The target was an mRNA interferase from Acetobacter: MSFDLNTIRRGDVVLADLKGAIGTERNGKNIICLVVQNDVGNKFSPMTIIVPLNDISQSKNLPIQVKISAAERGNEGKDAVIECGQIRTIDKKRISVLISRLPESVMKKVDQAIKISLNL

The starting design was a 69-residue minibinder: QRREIDLKGLDWLILTEREIEQLILNSADPKRAFEQMIAAVNKSDASDEEKEKGRRVIKKVYERVVERQ

Folding the sequences together gives this model.
Amino acid sequence: MSFDLNTIRRGDVVLADLKGAIGTERNGKNIICLVVQNDVGNKFSPMTIIVPLNDISQSKNLPIQVKISAAERGNEGKDAVIECGQIRTIDKKRISVLISRLPESVMKKVDQAIKISLNL
Amino acid sequence: QRREIDLKGLDWLILTEREIEQLILNSADPKRAFEQMIAAVNKSDASDEEKEKGRRVIKKVYERVVERQ
């Protein structure tokens, strides 16, 4: 199944190469990320905006973290946390593959967490 | 647009079966993708029990994908 970078939409879960980050920035190859940029930008810009996912053990119950349960992921895998305070603009070329899409109910929680993170 | 996917350093622990399936399906070389995922499990600092479960799940998904082809 081929992947066109311009098909990325808000709510998509992707793998991204975040190498070259410094300090405490999320760093590494194959980081699991959620696309949070609006779909006009996703269609027409060479860049997108993501937040990374992390293992649930990294949850500190902060309002800028969104827990996503195994049930919300179709009863598959382990619970995870979406790090909505770690908002990052990346070139789409950093994205290697689209692997899933989160339900609207989760994205509503992400909306609120991003608003808190950015004081909106 | 098909890509050769390098899965070194993959955080396998939080992937769902469907996400593992998508990684294999999007790979130009499904067997290599499978081997890279197993290597990621083996190199991780997860417990032995979690690693064994992860290897079982990845193998199950890989075999399912190969059977459909």

The binder met the target mainly through its long N-terminal loop and first helix. The site included hydrophobic target residues (Leu15, Ile32, Leu53, Ala80, Val97 and Ile99), a polar loop carrying Lys29 and Asn30, and a charge-rich stretch from Arg73 to Lys78. Every structure and outcome here reflects a computer model's view of the interface, and none was measured. Each candidate was made from the best design so far, called the parent, and compared with it.

## Candidate 1: Gln22Arg

Binder Gln22, in the first helix, rested against target Ile99. For Gln22Arg, the predicted binding verdict was neutral, and the parent stayed. The arginine kept that contact and also reached target Leu98, but touching more surface brought no evident benefit.

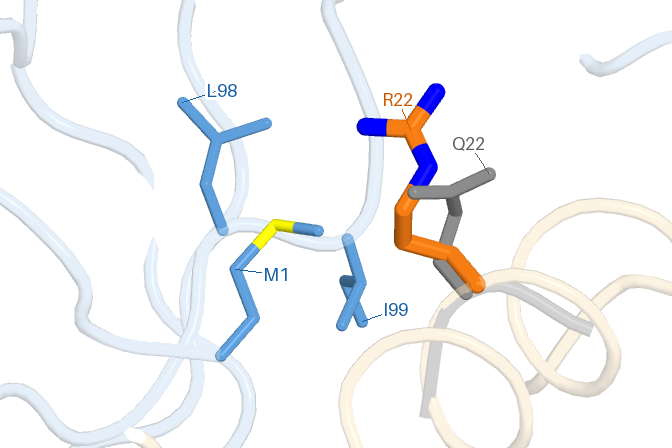
Gln22Arg is shown with target Met1, Leu98 and Ile99, with the old side chain in gray, the new one in orange and target residues in blue. Here and below, any dashes link polar atoms that lie close in one sampled model; the description keeps to bonds found in a majority of the models.

## Candidate 2: Asp6Asn

In the binder's loop, Asp6 formed a salt bridge with target Lys29 and a backbone hydrogen bond to target Asn30. With Asp6Asn introduced, binding was expected to weaken. Asparagine kept the backbone bond but lost the lysine, and elsewhere binder Arg18 lost its hydrogen bond to target Glu76. Aspartate and asparagine are similar in size, so the missing negative charge was the likely cause.

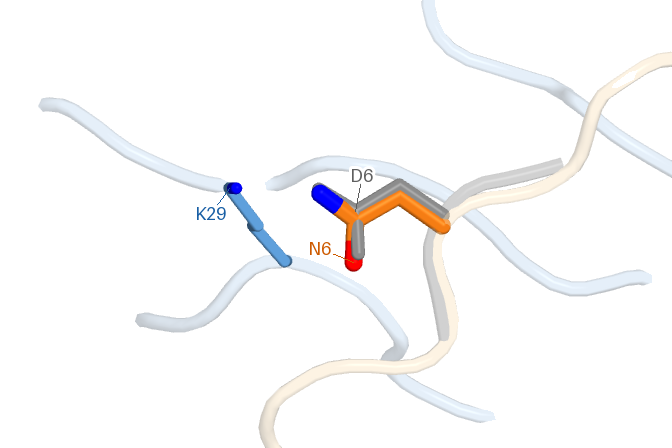
Asp6Asn is shown beside target Lys29.

## Candidate 3: Val57Arg

Binder Val57, in the third helix, had no consistent contact with the target. According to the model, Val57Arg likely enhanced binding, and this candidate became the parent. The longer side chain reached target Gly77, probably extending the interface across a gap that valine could not span. Other contacts shifted too: binder Leu10 left target Asn30, and binder Glu17 now lay against target Glu76.

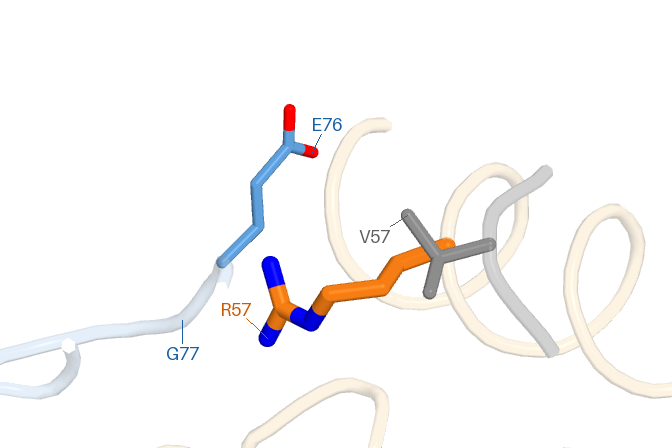
Val57Arg is shown with target Glu76 and Gly77.

## Candidate 4: Arg3Glu, Leu13Pro, Ile14Val and Arg18His

In the binder's loop, Arg3 touched target Phe3 and Ser96, Leu13 lay on target Asp55 and Lys78, and Ile14 nestled among target Ile32, Leu53, Asn54, Asp55 and Ala80. Binder Arg18, in the first helix, met target Gly74 and Asn75. For the four mutations together, the predicted verdict was strongly unfavorable.

Glu3 made no lasting contact, Pro13 only grazed its neighbors, Val14 lost target Asn54 and Ala80, and His18 lay against target Asn75 and Ser100. Thinner packing along the loop was a plausible cause, although no single mutation could be blamed.

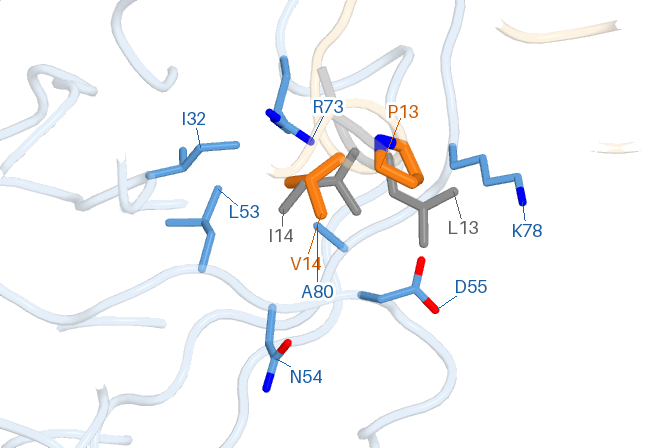
Ile14Val and Leu13Pro are shown with target Ile32, Leu53, Asn54, Asp55, Arg73, Lys78 and Ala80.

## Candidate 5: Leu23Met

From the first helix, binder Leu23 pressed against target Leu15 and Ile99. With Leu23Met in place, binding was predicted to weaken greatly. Methionine touched the same two residues, so the contacts did not explain the drop. Perhaps branched leucine fitted this patch more snugly than a flexible, unbranched chain.

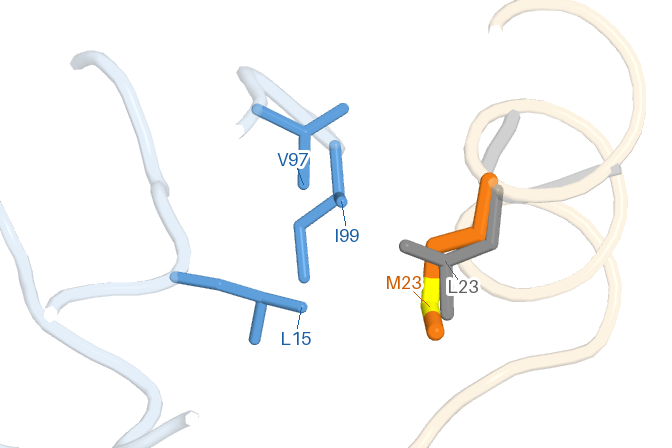
Leu23Met is shown with target Leu15, Val97 and Ile99.

## Candidate 6: Ile5Trp

Ile5, in the binder's loop, sat on target Val97. The model suggested that Ile5Trp diminished binding. Tryptophan lay against target Ser96 instead, and binder Arg57 lost touch with target Gly77. The large ring may have been unable to settle where isoleucine had, giving up a hydrophobic partner for a polar one.

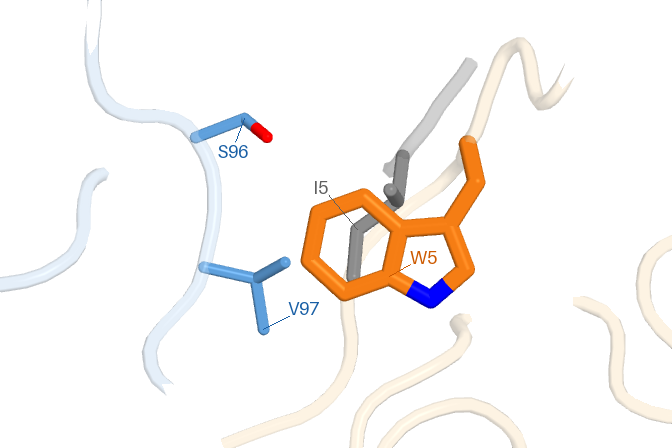
Ile5Trp is shown with target Ser96 and Val97.

## Candidate 7: Ile5Leu, Ser27Asn, Lys43Glu and Arg57Lys

Binder Ile5 and Arg57 touched target Val97 and Gly77, respectively, while binder Ser27 (in a loop) and Lys43 (in the second helix) had no regular target partners. The computed verdict on this combination was unfavorable.

Leu5 retained target Val97, and Asn27 and Glu43 remained unengaged. Lys57, however, only brushed target Gly77, and binder Arg3 lost target Phe3. Lysine's shorter reach may have contributed, but it was not tested alone.

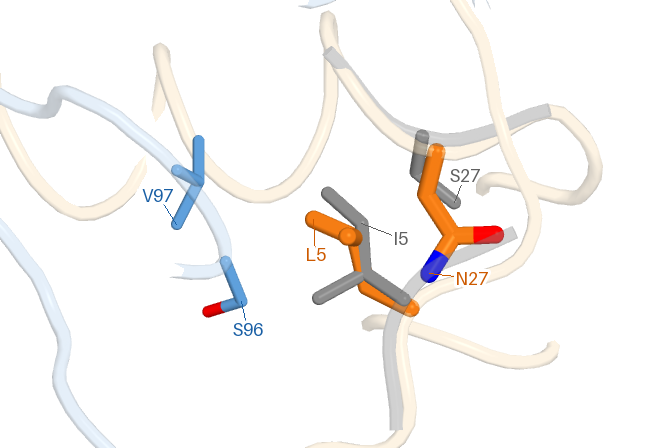
Ile5Leu and Ser27Asn are shown with target Ser96 and Val97.

## Candidate 8: Gln1Ser, Arg3Ile, Lys8Glu and Glu50Asp

In the binder's loop, Gln1 had no stable partner, Arg3 touched target Phe3 and hydrogen-bonded to the backbone of target Ser96, and Lys8 made a backbone hydrogen bond to target Asn30. Binder Glu50, in the third helix, formed a salt bridge with target Lys78. With all four mutations introduced, binding was predicted to improve, and they were carried forward as the new parent.

Ile3 fitted against target Met1, Ser2, Phe3 and Val97, while Ser1 grazed target Met1. Glu8 preserved the backbone bond, Asp50 gave up the salt bridge, and binder Leu10 regained target Asn30. The largely hydrophobic packing around Ile3 was an attractive explanation, although the gain belonged to the set as a whole.

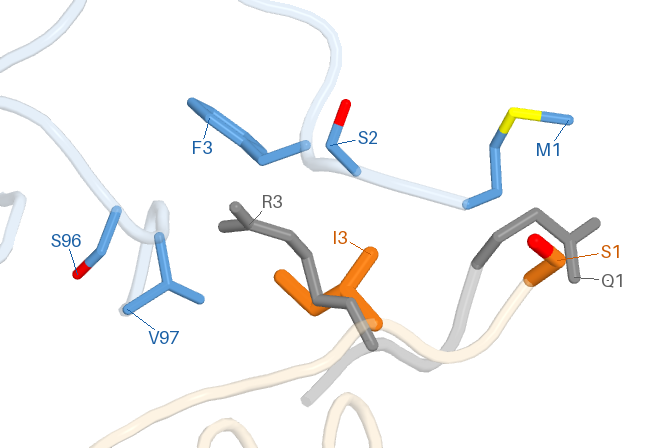
Arg3Ile and Gln1Ser are shown with target Met1, Ser2, Phe3, Ser96 and Val97.

## Candidate 9: Glu17Ala

Binder Glu17, in the first helix, lay against target Glu76, putting two negative charges close together. By the model's account, Glu17Ala likely enhanced binding, and this candidate became the parent.

The backbone of Ala17 hydrogen-bonded to that of target Glu76. Nearby, binder Arg18 made a backbone hydrogen bond to target Asn75, and binder Glu19 settled against target Arg73. Removing the repulsion probably let the start of the helix sit more closely on the target.

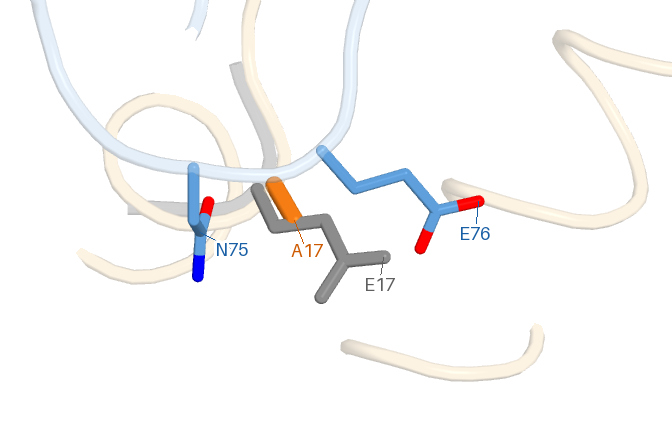
Glu17Ala is shown with target Asn75 and Glu76.

## Candidate 10: Glu4Asp, Asp6Leu, Ile14Arg and Lys60Ala

Binder Glu4 shared a backbone hydrogen bond with target Met1, and binder Ile14 occupied the patch around target Ile32, Leu53 and Ala80. Binder Asp6 and the third helix's Lys60 formed salt bridges with target Lys29 and Glu76, respectively. The predicted verdict on mutating all four was strongly unfavorable.

The model could not place this binder reliably, so no new contacts could be read. Removing two salt bridges while putting a charge on a largely hydrophobic patch could account for the result.

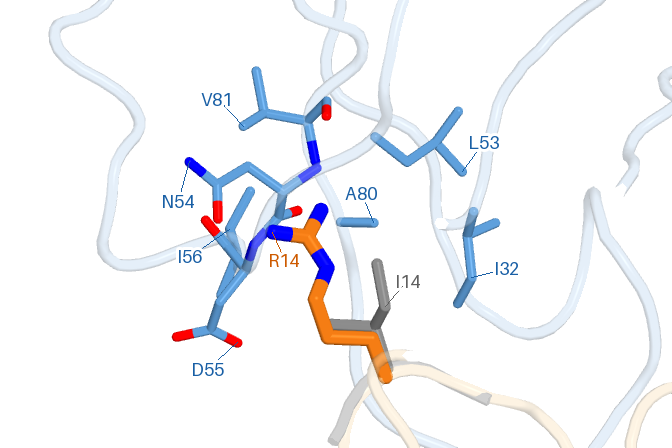
Ile14Arg is laid onto the parent's pose, with target Ile32, Leu53, Asn54, Asp55, Ile56, Ala80 and Val81.

## Candidate 11: Ile3Arg, Ile5Leu, Gly9Asp and Ile14Val

All four positions lay in the binder's loop. Ile3 touched the target's first three residues and shared target Val97 with Ile5, Gly9 skimmed target Asn30, and Ile14 sat in the patch around target Leu53. With these mutations introduced, binding was expected to weaken.

Arg3 returned to target Phe3 and Ser96, Leu5 touched target Ser96 and Val97, and Asp9 remained marginal. Val14 lost target Leu53 and Ala80. Reduced hydrophobic packing at positions 3 and 14 was a likely reason, though their effects could not be separated from the rest.

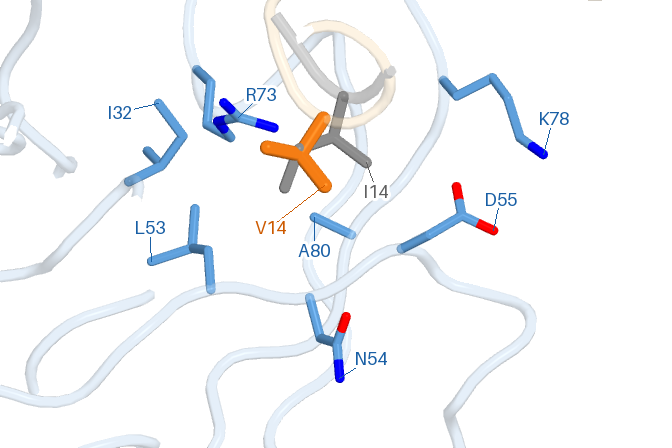
Ile14Val is shown with target Ile32, Leu53, Asn54, Asp55, Arg73, Lys78 and Ala80.

## Candidate 12: Arg18Lys

Binder Arg18 rested on target Gly74 and made a backbone hydrogen bond to target Asn75. In the model's view, Arg18Lys likely had little effect on binding, and the parent was kept. Lysine reproduced both contacts, suggesting that neither needed arginine's guanidinium group.

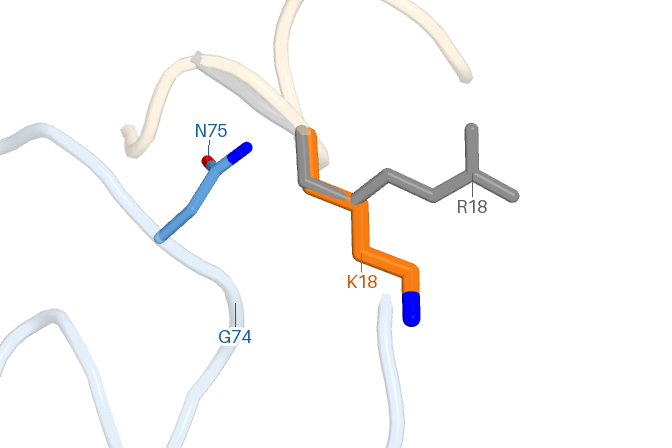
Arg18Lys is shown with target Gly74 and Asn75.

## Candidate 13: Leu7Phe

Leu7, in the binder's loop, made only glancing contact with target Leu15 and Asn30. For Leu7Phe, the computed verdict was strongly unfavorable. Phenylalanine touched those residues just as lightly, but binder Ile3 lost target Met1 and Phe3, and binder Glu4 lost its backbone bond to target Met1. The bulkier ring may have reshaped the loop and displaced its N-terminal end.

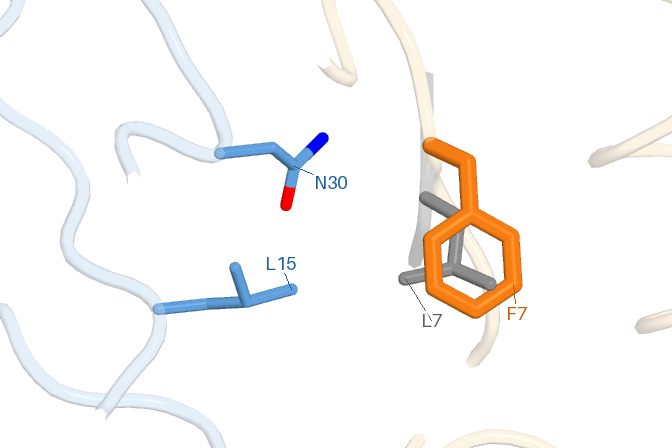
Leu7Phe is shown with target Leu15 and Asn30.

## Candidate 14: Glu4Asn

Glu4, in the binder's loop, met target Met1 through a hydrogen bond between their backbones. With Glu4Asn introduced, binding was predicted to stay about the same, and the parent remained. Asn4 had no persistent target contact, which suggested that this bond contributed little by itself.

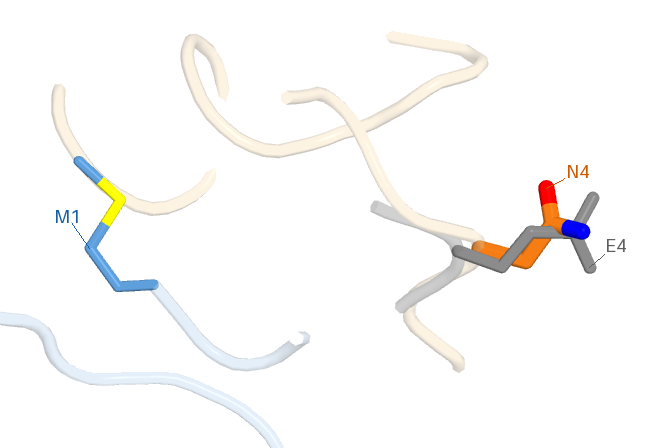
Glu4Asn is shown beside target Met1.

## Candidate 15: Thr16Arg

Just before the first helix, binder Thr16 was tucked against target Ala70, Arg73 and Gly74. The model indicated that Thr16Arg likely diminished binding sharply.

The arginine hydrogen-bonded to target Ser100 but brought its positive charge beside target Arg73. Binder Ala17 lost its backbone bond to target Glu76, and binder Arg18 left target Gly74. Bulk and repulsion together probably unseated the start of the helix.

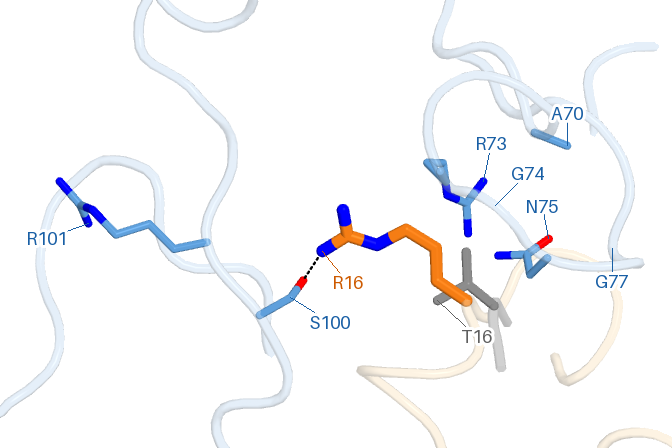
Thr16Arg is shown with target Ala70, Arg73, Gly74, Asn75, Gly77, Ser100 and Arg101.

## Candidate 16: Ile3Asp, Glu4Ile, Ala17His and Glu19His

Binder Ile3 and Glu4 engaged the target's N-terminus, and binder Ala17 bonded to the backbone of target Glu76. Binder Glu19 lay on target Ile99, with a salt bridge to target Arg73 and a hydrogen bond to target Ser100. For this set, the predicted verdict was strongly unfavorable.

No trustworthy bound arrangement emerged. Placing a charge among hydrophobic residues at position 3 while removing the salt bridge at position 19 may have disturbed two parts of the interface at once.

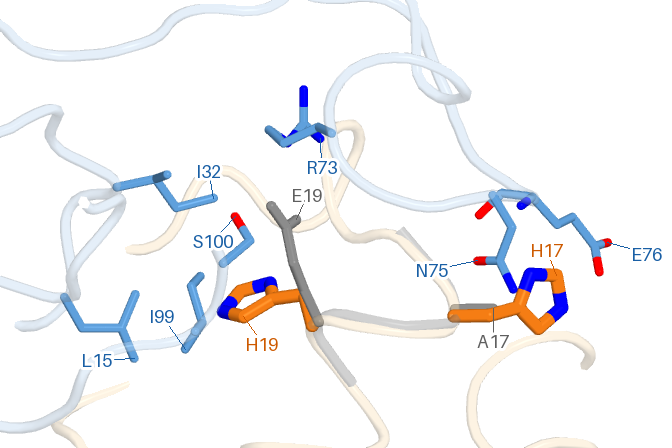
Glu19His and Ala17His are laid onto the parent's pose, with target Leu15, Ile32, Arg73, Asn75, Glu76, Ile99 and Ser100.

## The final design and the target's preferences

Candidate 9 was the best design overall: SRIEIDLEGLDWLILTAREIEQLILNSADPKRAFEQMIAAVNKSDASDEDKEKGRRRIKKVYERVVERQ

It carried Gln1Ser, Arg3Ile, Lys8Glu, Glu17Ala, Glu50Asp and Val57Arg. Its predicted binding was far better than that of the starting design, and its interface was modelled with confidence.

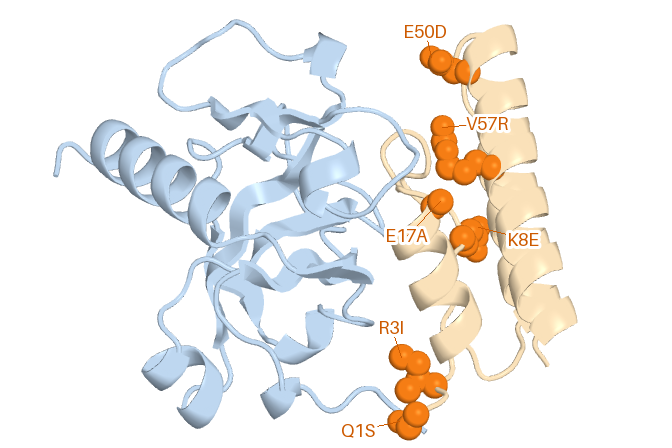
The final complex is shown with the target in pale blue, the binder in pale orange and the side chains that differ from the start as orange spheres.

The predictions favored branched aliphatic side chains on the target's hydrophobic surface. The clearest cases were binder Ile5 on target Val97 and binder Leu23 on target Leu15 and Ile99. Binder Ile3 at the target's N-terminus and Ile14 among target Ile32, Leu53 and Ala80 fitted the pattern, although both were changed only in groups. Binder Leu10 and Leu15 added packing but were never varied.

Around that surface, the predictions favored an acid at binder position 6 facing target Lys29, a compact threonine at 16, a small uncharged residue at 17 and a long arginine at 57. Binder Asp11, Glu19 and Lys60 formed salt bridges with target Arg26, Arg73 and Glu76, respectively, though none was tested alone. Position 4 tolerated asparagine, and position 18 tolerated lysine.

The predictions argued against aromatic bulk at binder positions 5 and 7, methionine at 23, and like charges beside target Arg73 or Glu76. More tentatively, they also disfavored a charge at position 3 and a smaller or charged side chain at position 14.